# Fitting a minibinder to the surface of RecX

The binder covered a mostly helical surface of RecX, a regulatory protein from Flavobacteriaceae. One part of that surface was rich in lysine and arginine, while the neighboring part offered leucine and tyrosine side chains near the end of a helix.

The target sequence: MRMIPEARDQIVTHLIQENYLNEERFAKSFARGKFRIKKWGRNRIINELKFRAISKHNIKTALAEIKESDYLETLDRLAENRLDNIKEANVQKRKRKLADYLLYRGWESHLVYGKIKELIK

The starting 89-residue minibinder: MSERERADAEFERRRGAILRRIREILREQGISEEEDDEDPAVLLKNAIANNPFNAELIARAAAKVENPELRELAERHKRILAALRAVRQ

Predicted starting complex, target first:
């Protein structure tokens, strides 16, 4: 017995919708976990989700799970804590080492250099 | 397509090939999927992924891996980025 075209279209539509719903849940959980636990910046979260073929829409939705105030506060603490552990006397090398650390973790350049300007006079 | 546009496209192709080759070498070395930010290979992978136009960051990360081919590739990447900036000005 052959499936009629309307029933086949409804099955395909359902599978597409179910896949995006599962993808959205994964992307949100990934972004929240990597930010909270690993202190990853958004660039790293985005690139890891892109590597996993997560849609542009669901990446945007996942990043919305991270409040901007929480994001900036985490950067502040991460930068201060790391700076306390840099054993470099030269000011320019200290700035470079702190910037490199934050950039490797995926924090945005404008936020990183702004924070360094605040912390290292 | 103008001469400037052809040069830009060729330099971008070469830049992409260099970054792909670096990733290839790192994969052959068996980079752990662990997120060990003290591992030089992980630092280089993340520098490329998160900052693909920051030639100095990539070169500093490549230097830490102690692989002469990666150091050479990072220096080529730096030169190509310089050429791209000259073409775009």
């Amino acid at each position: 017995m052959r499936m009629i075209p309307e029933a086949r279209d409804q099955i395909v539509t359902h599978l597409i919708q179910e896949n995006y719903l599962n993808e959205e849940r994964f992307a949100k959980s990934f972004a929240r976990g990597k930010f909270r636990i690993k202190k990853w910046g958004r660039n790293r979260i985005i690139n890891e989700l892109k590597f996993r073929a997560i849609s542009k829409h669901n990446i945007k939705t996942a990043l919305a799970e991270i409040k901007e105030s929480d994001y900036l506060e985490t950067l502040d603490r991460l930068a201060e804590n790391r700076l306390d552990n840099i054993k470099e006397a030269n000011v320019q090398k200290r700035k470079r080492k702190l910037a490199d650390y934050l950039l490797y973790r995926g924090w945005e350049s404008h936020l990183v250099y702004g924070k360094i300007k605040e912390l290292i006079k | 397509m103008s001469e400037r546009e052809r040069a830009d496209a060729e330099f971008e192709r070469r830049r992409g090939a260099i970054l792909r080759r670096i990733r290839e070498i790192l994969r052959e070395q068996g980079i752990s999927e662990e997120e060990d930010d003290e591992d030089p290979a992980v630092l280089l992978k993340n520098a490329i992924a998160n900052n693909p136009f920051n030639a100095e960051l990539i070169a500093r990360a490549a230097a830490k891996v102690e692989n002469p081919e990666l150091r050479e590739l990072a220096e080529r990447h730096k030169r190509i980025l310089a050429a791209l900036r000259a073409v775009r000005q």

All structures and binding effects here came from calculation, not experiment. Each mutant was compared with the parent, meaning the best design up to that point, and its substitutions were discarded unless it became the new parent.

## Helices 2 and 3 and the acidic loop

The first mutant combined D8E, away from the interface in helix 1, with L43Q, where the binder's leucine lay against target Tyr104. Predicted affinity increased, and this became the parent. Gln43 still rested on Tyr104, while binder Asn50 and Asn51 lost some contacts. Glutamine may suit a partly exposed position, but the contacts did not explain the gain.

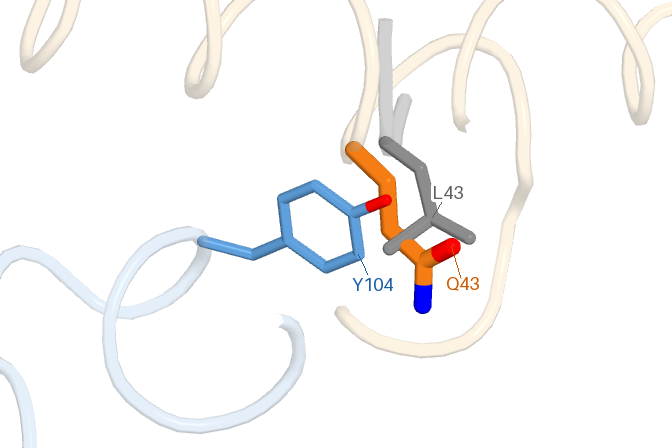
L43Q beside target Tyr104, with the old side chain gray, the new one orange and target residues blue. Only one of the repeated predictions is pictured each time, with dashes for its possible hydrogen bonds; a bond that most other predictions lack is treated as absent in the text.

Next came E38Y, A49L and R60K. In the binder, Glu38 had formed a salt bridge with target Arg82, Ala49 a backbone hydrogen bond with target Asn47, and Arg60 a salt bridge with target Asp100 while lying against Arg96. The set was computed to be strongly unfavorable. No reliable bound arrangement emerged, leaving the responsible substitution unidentified.

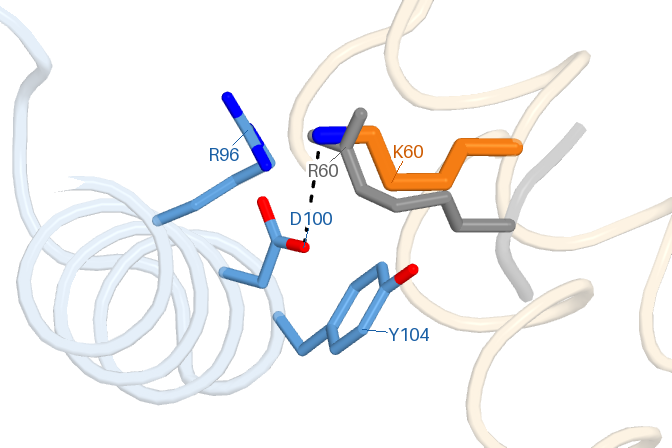
R60K with target Arg96, Asp100 and Tyr104.

Q43I and A61K replaced two residues that leaned on target Tyr104, while A49Y altered the alanine bonded to target Asn47. Predicted affinity decreased sharply, and the binder could not be placed with confidence. Long side chains at the two alanine positions may have crowded the interface.

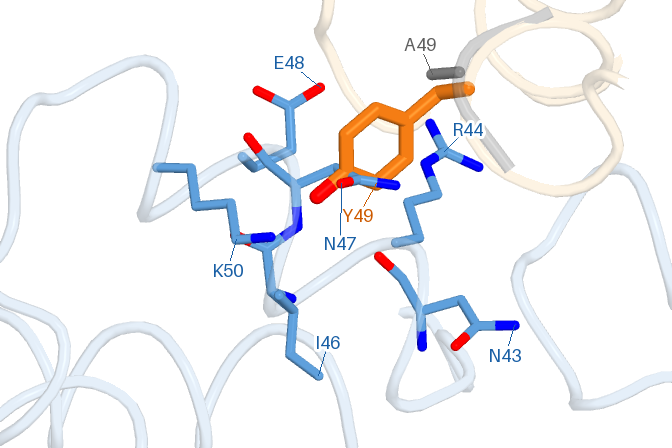
A49Y laid onto the earlier design's pose, near target Asn43, Arg44, Asn47 and Glu48.

K64Y, on its own, replaced a helix 3 lysine that only grazed target Tyr104. It was computed to be unfavorable. Tyr64 found no lasting partner, although binder Asn50 gained a hydrogen bond to the Tyr104 backbone. A nearby aromatic ring was apparently not enough to give the new tyrosine somewhere to pack.

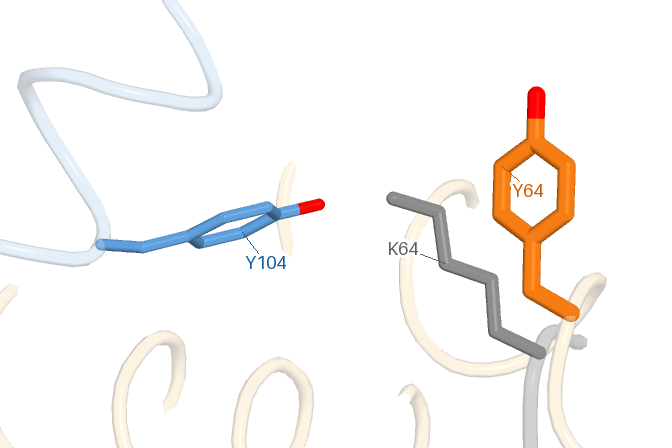
K64Y beside target Tyr104.

In the binder's acidic loop, E35D shortened a glutamate that paired with target Arg44 and sat near Glu48, and E38K reversed the charge facing target Arg82. Predicted affinity decreased steeply, with no dependable model of the complex. Lysine could have been repelled by this basic surface, though the shorter reach of Asp35 might also have mattered.

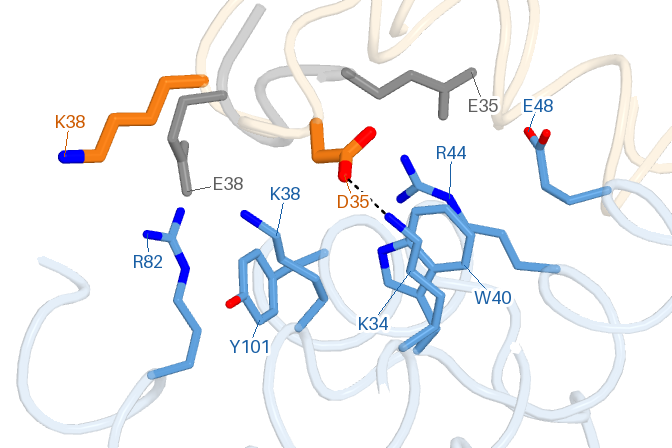
E35D and E38K among target Lys34, Lys38, Arg44, Glu48 and Arg82.

## The end of helix 2 and its neighbors

The following mutant carried E38D, N50Y and F53E. Binder Glu38 had paired with target Arg82, Asn50 had touched target Asn43 and hydrogen-bonded to Asn47, and Phe53 had no steady partner. The combination was computed to be favorable and became the parent. Tyr50 spread across target Asn43, Arg44, Asn47 and Gly106, and binder Asn46 gained a hydrogen bond to the Tyr104 backbone. Neither Asp38 nor Glu53 held a contact. The ring's broader coverage was a plausible contributor, but was not tested alone.

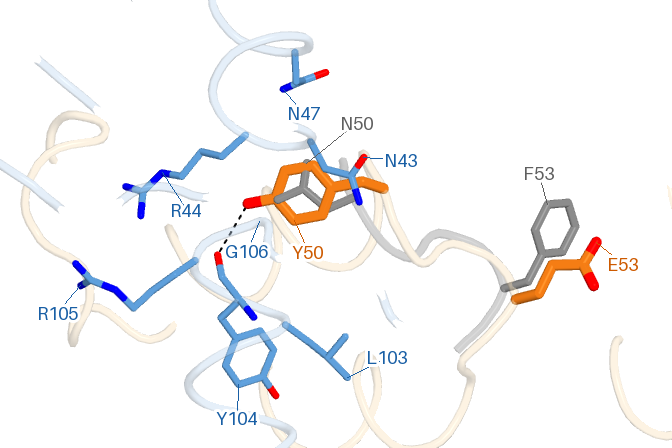
N50Y and F53E, with target Asn43, Arg44, Asn47 and Gly106.

Y50N then removed that ring, together with I58V at a helix 3 position that made no steady target contact. A large decrease in predicted affinity followed. Asn50 hydrogen-bonded to target Asn47 and the Tyr104 backbone, and Val58 stayed off the target, but the acidic loop lost contacts with target Lys34, Arg44 and Arg105. The cost could have come from position 50, from altered packing within the binder at 58, or from both.

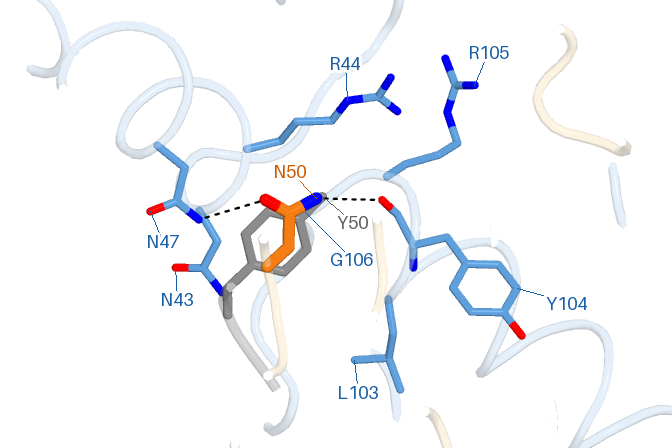
Y50N with target Asn43, Arg44, Asn47 and Tyr104.

L57W, R60N and A61I reworked the face of helix 3. Binder Leu57 had nestled against target Asp100, Leu103 and Tyr104, Arg60 had paired with Asp100, and Ala61 had touched Tyr104. Together they were computed to be highly unfavorable, and the binding geometry became uncertain. Tryptophan and isoleucine may have been too bulky for this close fit.

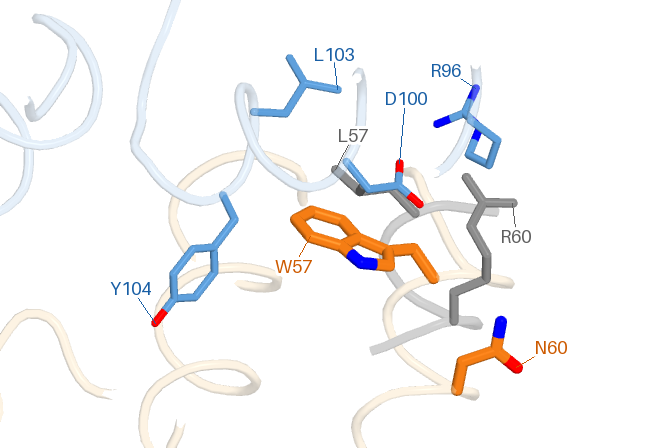
L57W and R60N facing target Arg96, Asp100, Leu103 and Tyr104.

E34R changed a loop residue near target Glu48 whose backbone bonded to Arg44, and A47G removed a methyl group that touched target Tyr104. Predicted affinity was essentially unchanged, so the parent stayed. Arg34 had no steady partner and Gly47 only brushed Tyr104. Binder Glu35 picked up a backbone bond to Arg44, suggesting that the loop could compensate by shifting.

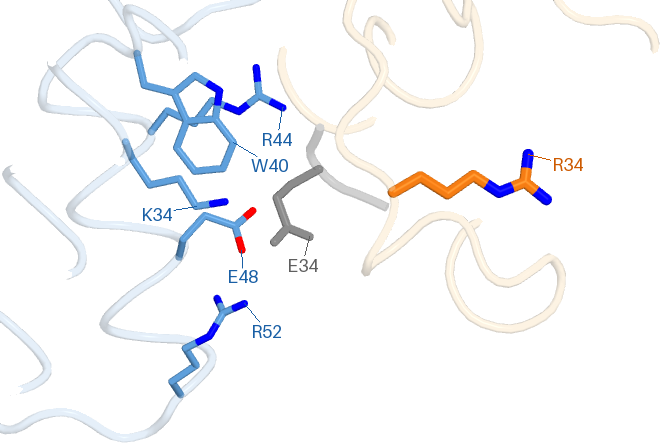
E34R near target Lys34, Trp40, Arg44 and Glu48.

D37W, N54Y and A61Y introduced three aromatic rings. Binder Asp37 had bridged target Arg44 and Arg105, Asn54 had lightly touched Leu103 and Tyr113, and Ala61 had sat against Tyr104. Predicted affinity decreased greatly, and no trustworthy complex was obtained. Losing a carboxylate between arginines and crowding Tyr104 were both possible causes.

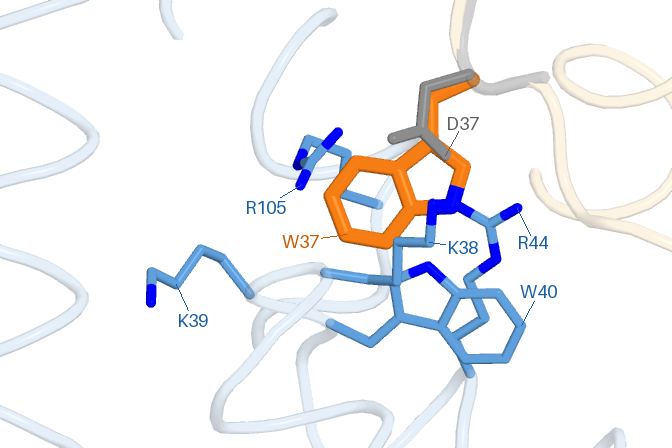
D37W laid onto the earlier design's pose, near target Trp40, Arg44 and Arg105.

Another mutant joined E35Q, which neutralized the partner of target Lys34, to Y50T, which removed the ring lying across target Asn43 and Arg44, and L57W, at the leucine beside target Leu103 and Tyr104. This was computed to be very unfavorable. The binder's placement was unresolved. Trp57 had now appeared in two such mutants, though never alone.

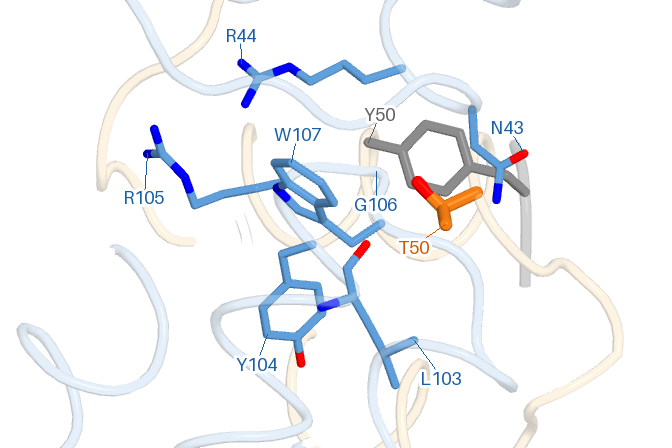
Y50T laid onto the earlier design's pose, near target Asn43, Arg44 and Gly106.

N51W changed only the asparagine just after helix 2, which hydrogen-bonded to target Ser109. Predicted affinity decreased dramatically, and the model gave no convincing bound position. Here one substitution was responsible: the large indole probably could not fit where a small amide had made a polar contact.

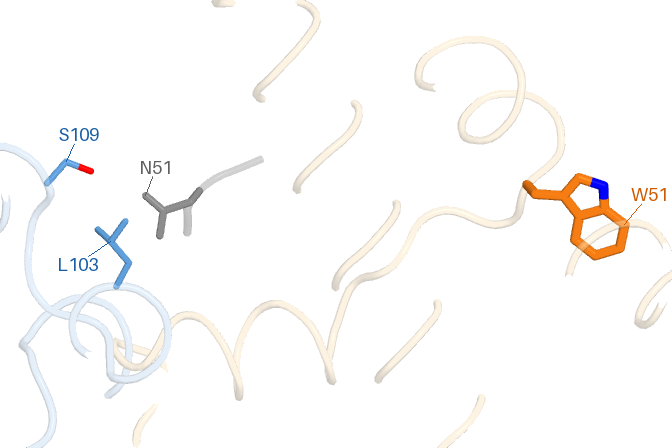
N51W laid onto the earlier design's pose, beside target Leu103 and Ser109.

## Helix 4, the loop and the Tyr104 patch

H77F replaced a helix 4 histidine that had no steady contact with RecX. It was computed to be strongly favorable, and the mutant became the parent. Phe77 did not engage the target either. Elsewhere, binder Arg23 gained a salt bridge to target Glu48 and packed against Phe51, while the backbone bond to target Arg44 passed from binder Glu34 to Glu33. Phenylalanine may have improved the binder's internal packing and so repositioned its binding face.

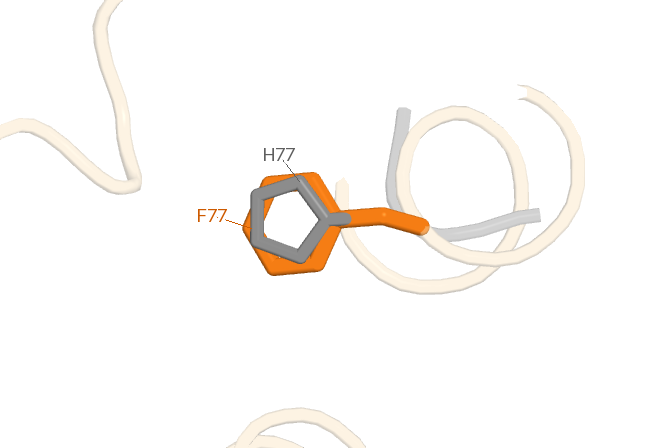
H77F, with the old binder laid onto the new pose and no target residue close enough to draw.

E33D, E34Q and D38A all altered the acidic loop. Binder Glu33 had bonded through its backbone to target Arg44, Glu34 had paired with Lys34 and touched Trp40, and Asp38 now paired with Arg82. Predicted affinity decreased substantially. Asp33 moved against target Phe51, Gln34 and Ala38 had no steady partners, and binder Arg23 lost its hold on Glu48 and Phe51. Reduced negative charge and a rearranged loop may both have contributed.

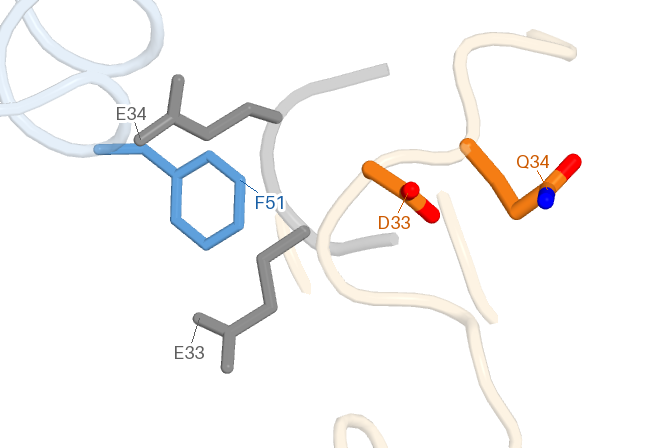
E33D and E34Q, with the old binder laid onto the new pose, near target Phe51.

A47I and L57F enlarged two residues touching target Tyr104, with Leu57 also meeting Asp100 and Leu103. The pair was computed to be markedly unfavorable. Both new side chains kept the same partners, but binder Asn51 lost its bond to the Leu103 backbone and Asp38 its salt bridge to target Arg82. The added bulk may have nudged the binder out of position.

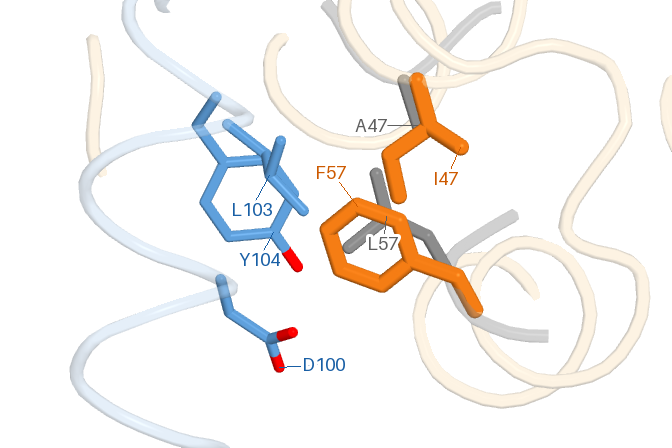
A47I and L57F against target Asp100, Leu103 and Tyr104.

I31L swapped isomers at a loop position with no steady target contact. Predicted affinity barely moved, and the parent was retained. Leu31 also stayed off the target, while binder Tyr50 traded a contact with target Gly106 for one with Glu48. Such a conservative change probably disturbed little.

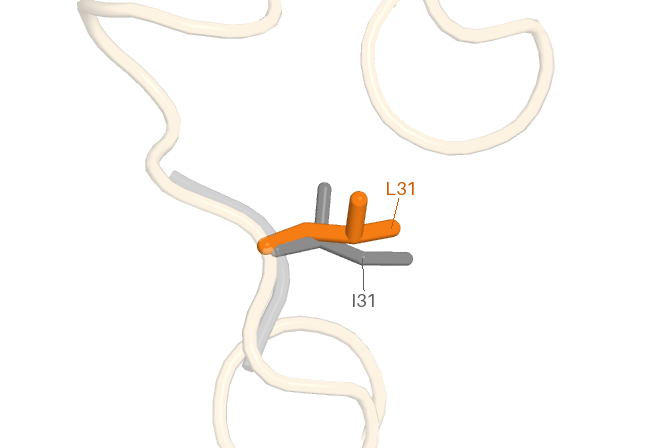
I31L, with no target residue close enough to draw.

## Position 50 and the surrounding charges

D38L and R60D altered the partners of target Arg82 and Asp100, respectively, while Y50F removed a hydroxyl from the residue that now hydrogen-bonded to target Glu48. The set was computed to be about neutral and was not kept. Leu38 packed against target Tyr101, Phe50 extended its contacts to Tyr104 and Arg105, and Asp60 paired with Arg96 despite lying near Asp100. New contacts may have offset the lost ones, with adjacent opposite charges on the target offering position 60 a partner either way.

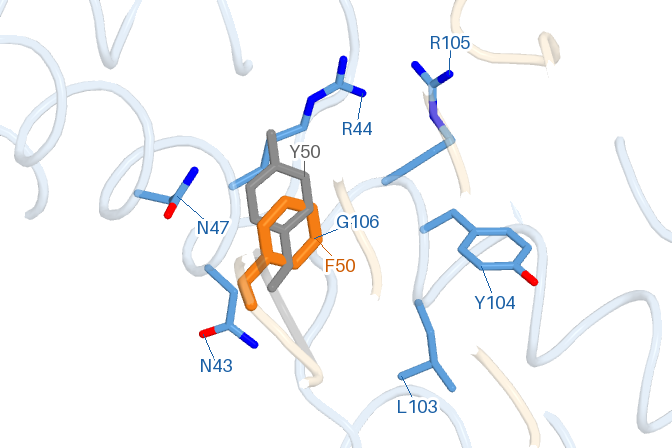
Y50F with target Asn43, Arg44, Asn47, Tyr104, Arg105 and Gly106.

Y50N returned, again replacing the ring over target Asn43, Arg44, Asn47 and Gly106, now with A17E and E75R at positions lacking steady target contacts. Predicted affinity stayed about level, and the parent remained. Asn50 kept most of those neighbors and bonded to the Tyr104 backbone, while Glu17 and Arg75 found no partners. A ring was therefore not essential here, and the earlier decrease with Y50N may have reflected I58V or the different parent.

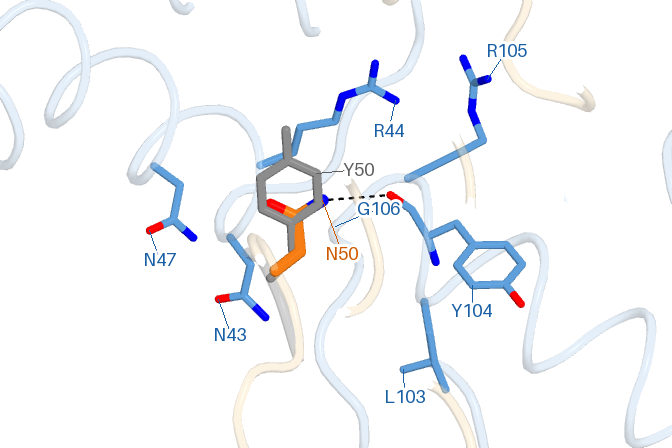
Y50N beside target Asn43, Arg44, Tyr104 and Gly106.

## What this surface asked of a binder

The best design was the H77F mutant, which also carried D8E, L43Q, E38D, N50Y and F53E. Its interface was modelled with confidence, and its predicted affinity was far above that of the start.

Its sequence: MSERERAEAEFERRRGAILRRIREILREQGISEEEDDDDPAVQLKNAIAYNPENAELIARAAAKVENPELRELAERFKRILAALRAVRQ

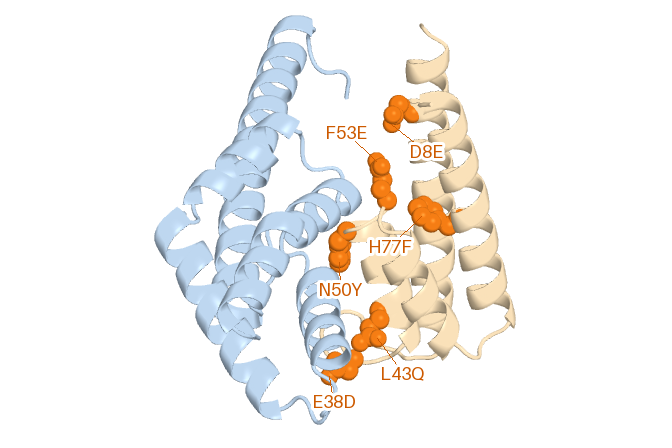
The whole final complex, with the target pale blue, the binder pale orange and side chains that differ from the start as orange spheres.

The predictions favored a close fit around target Tyr104, made by binder Gln43, Asn46, Ala47, Leu57 and Ala61, with small, polar Asn51 bonding to the Leu103 backbone. They also favored an acidic loop, with binder Glu34, Glu35, Asp37 and Asp38 meeting target Lys34, Lys38, Arg44, Arg105 and Arg82, although the charges at 34 and 38 were replaceable in some combinations.

Binder Arg23 supplied a positive charge for target Glu48 and a long side chain for Phe51. Position 50 accommodated tyrosine, phenylalanine or asparagine depending on context, and position 60 could take either charge. Away from the interface, phenylalanine at 77 gave the clearest predicted gain from a single substitution.

The predictions argued against tryptophan at 51 and tyrosine at 64. With less certainty, because the substitutions came in groups, they also discouraged bulkier residues at 47, 49, 57 and 61, replacing Asp37, and removing several of the loop's negative charges at once.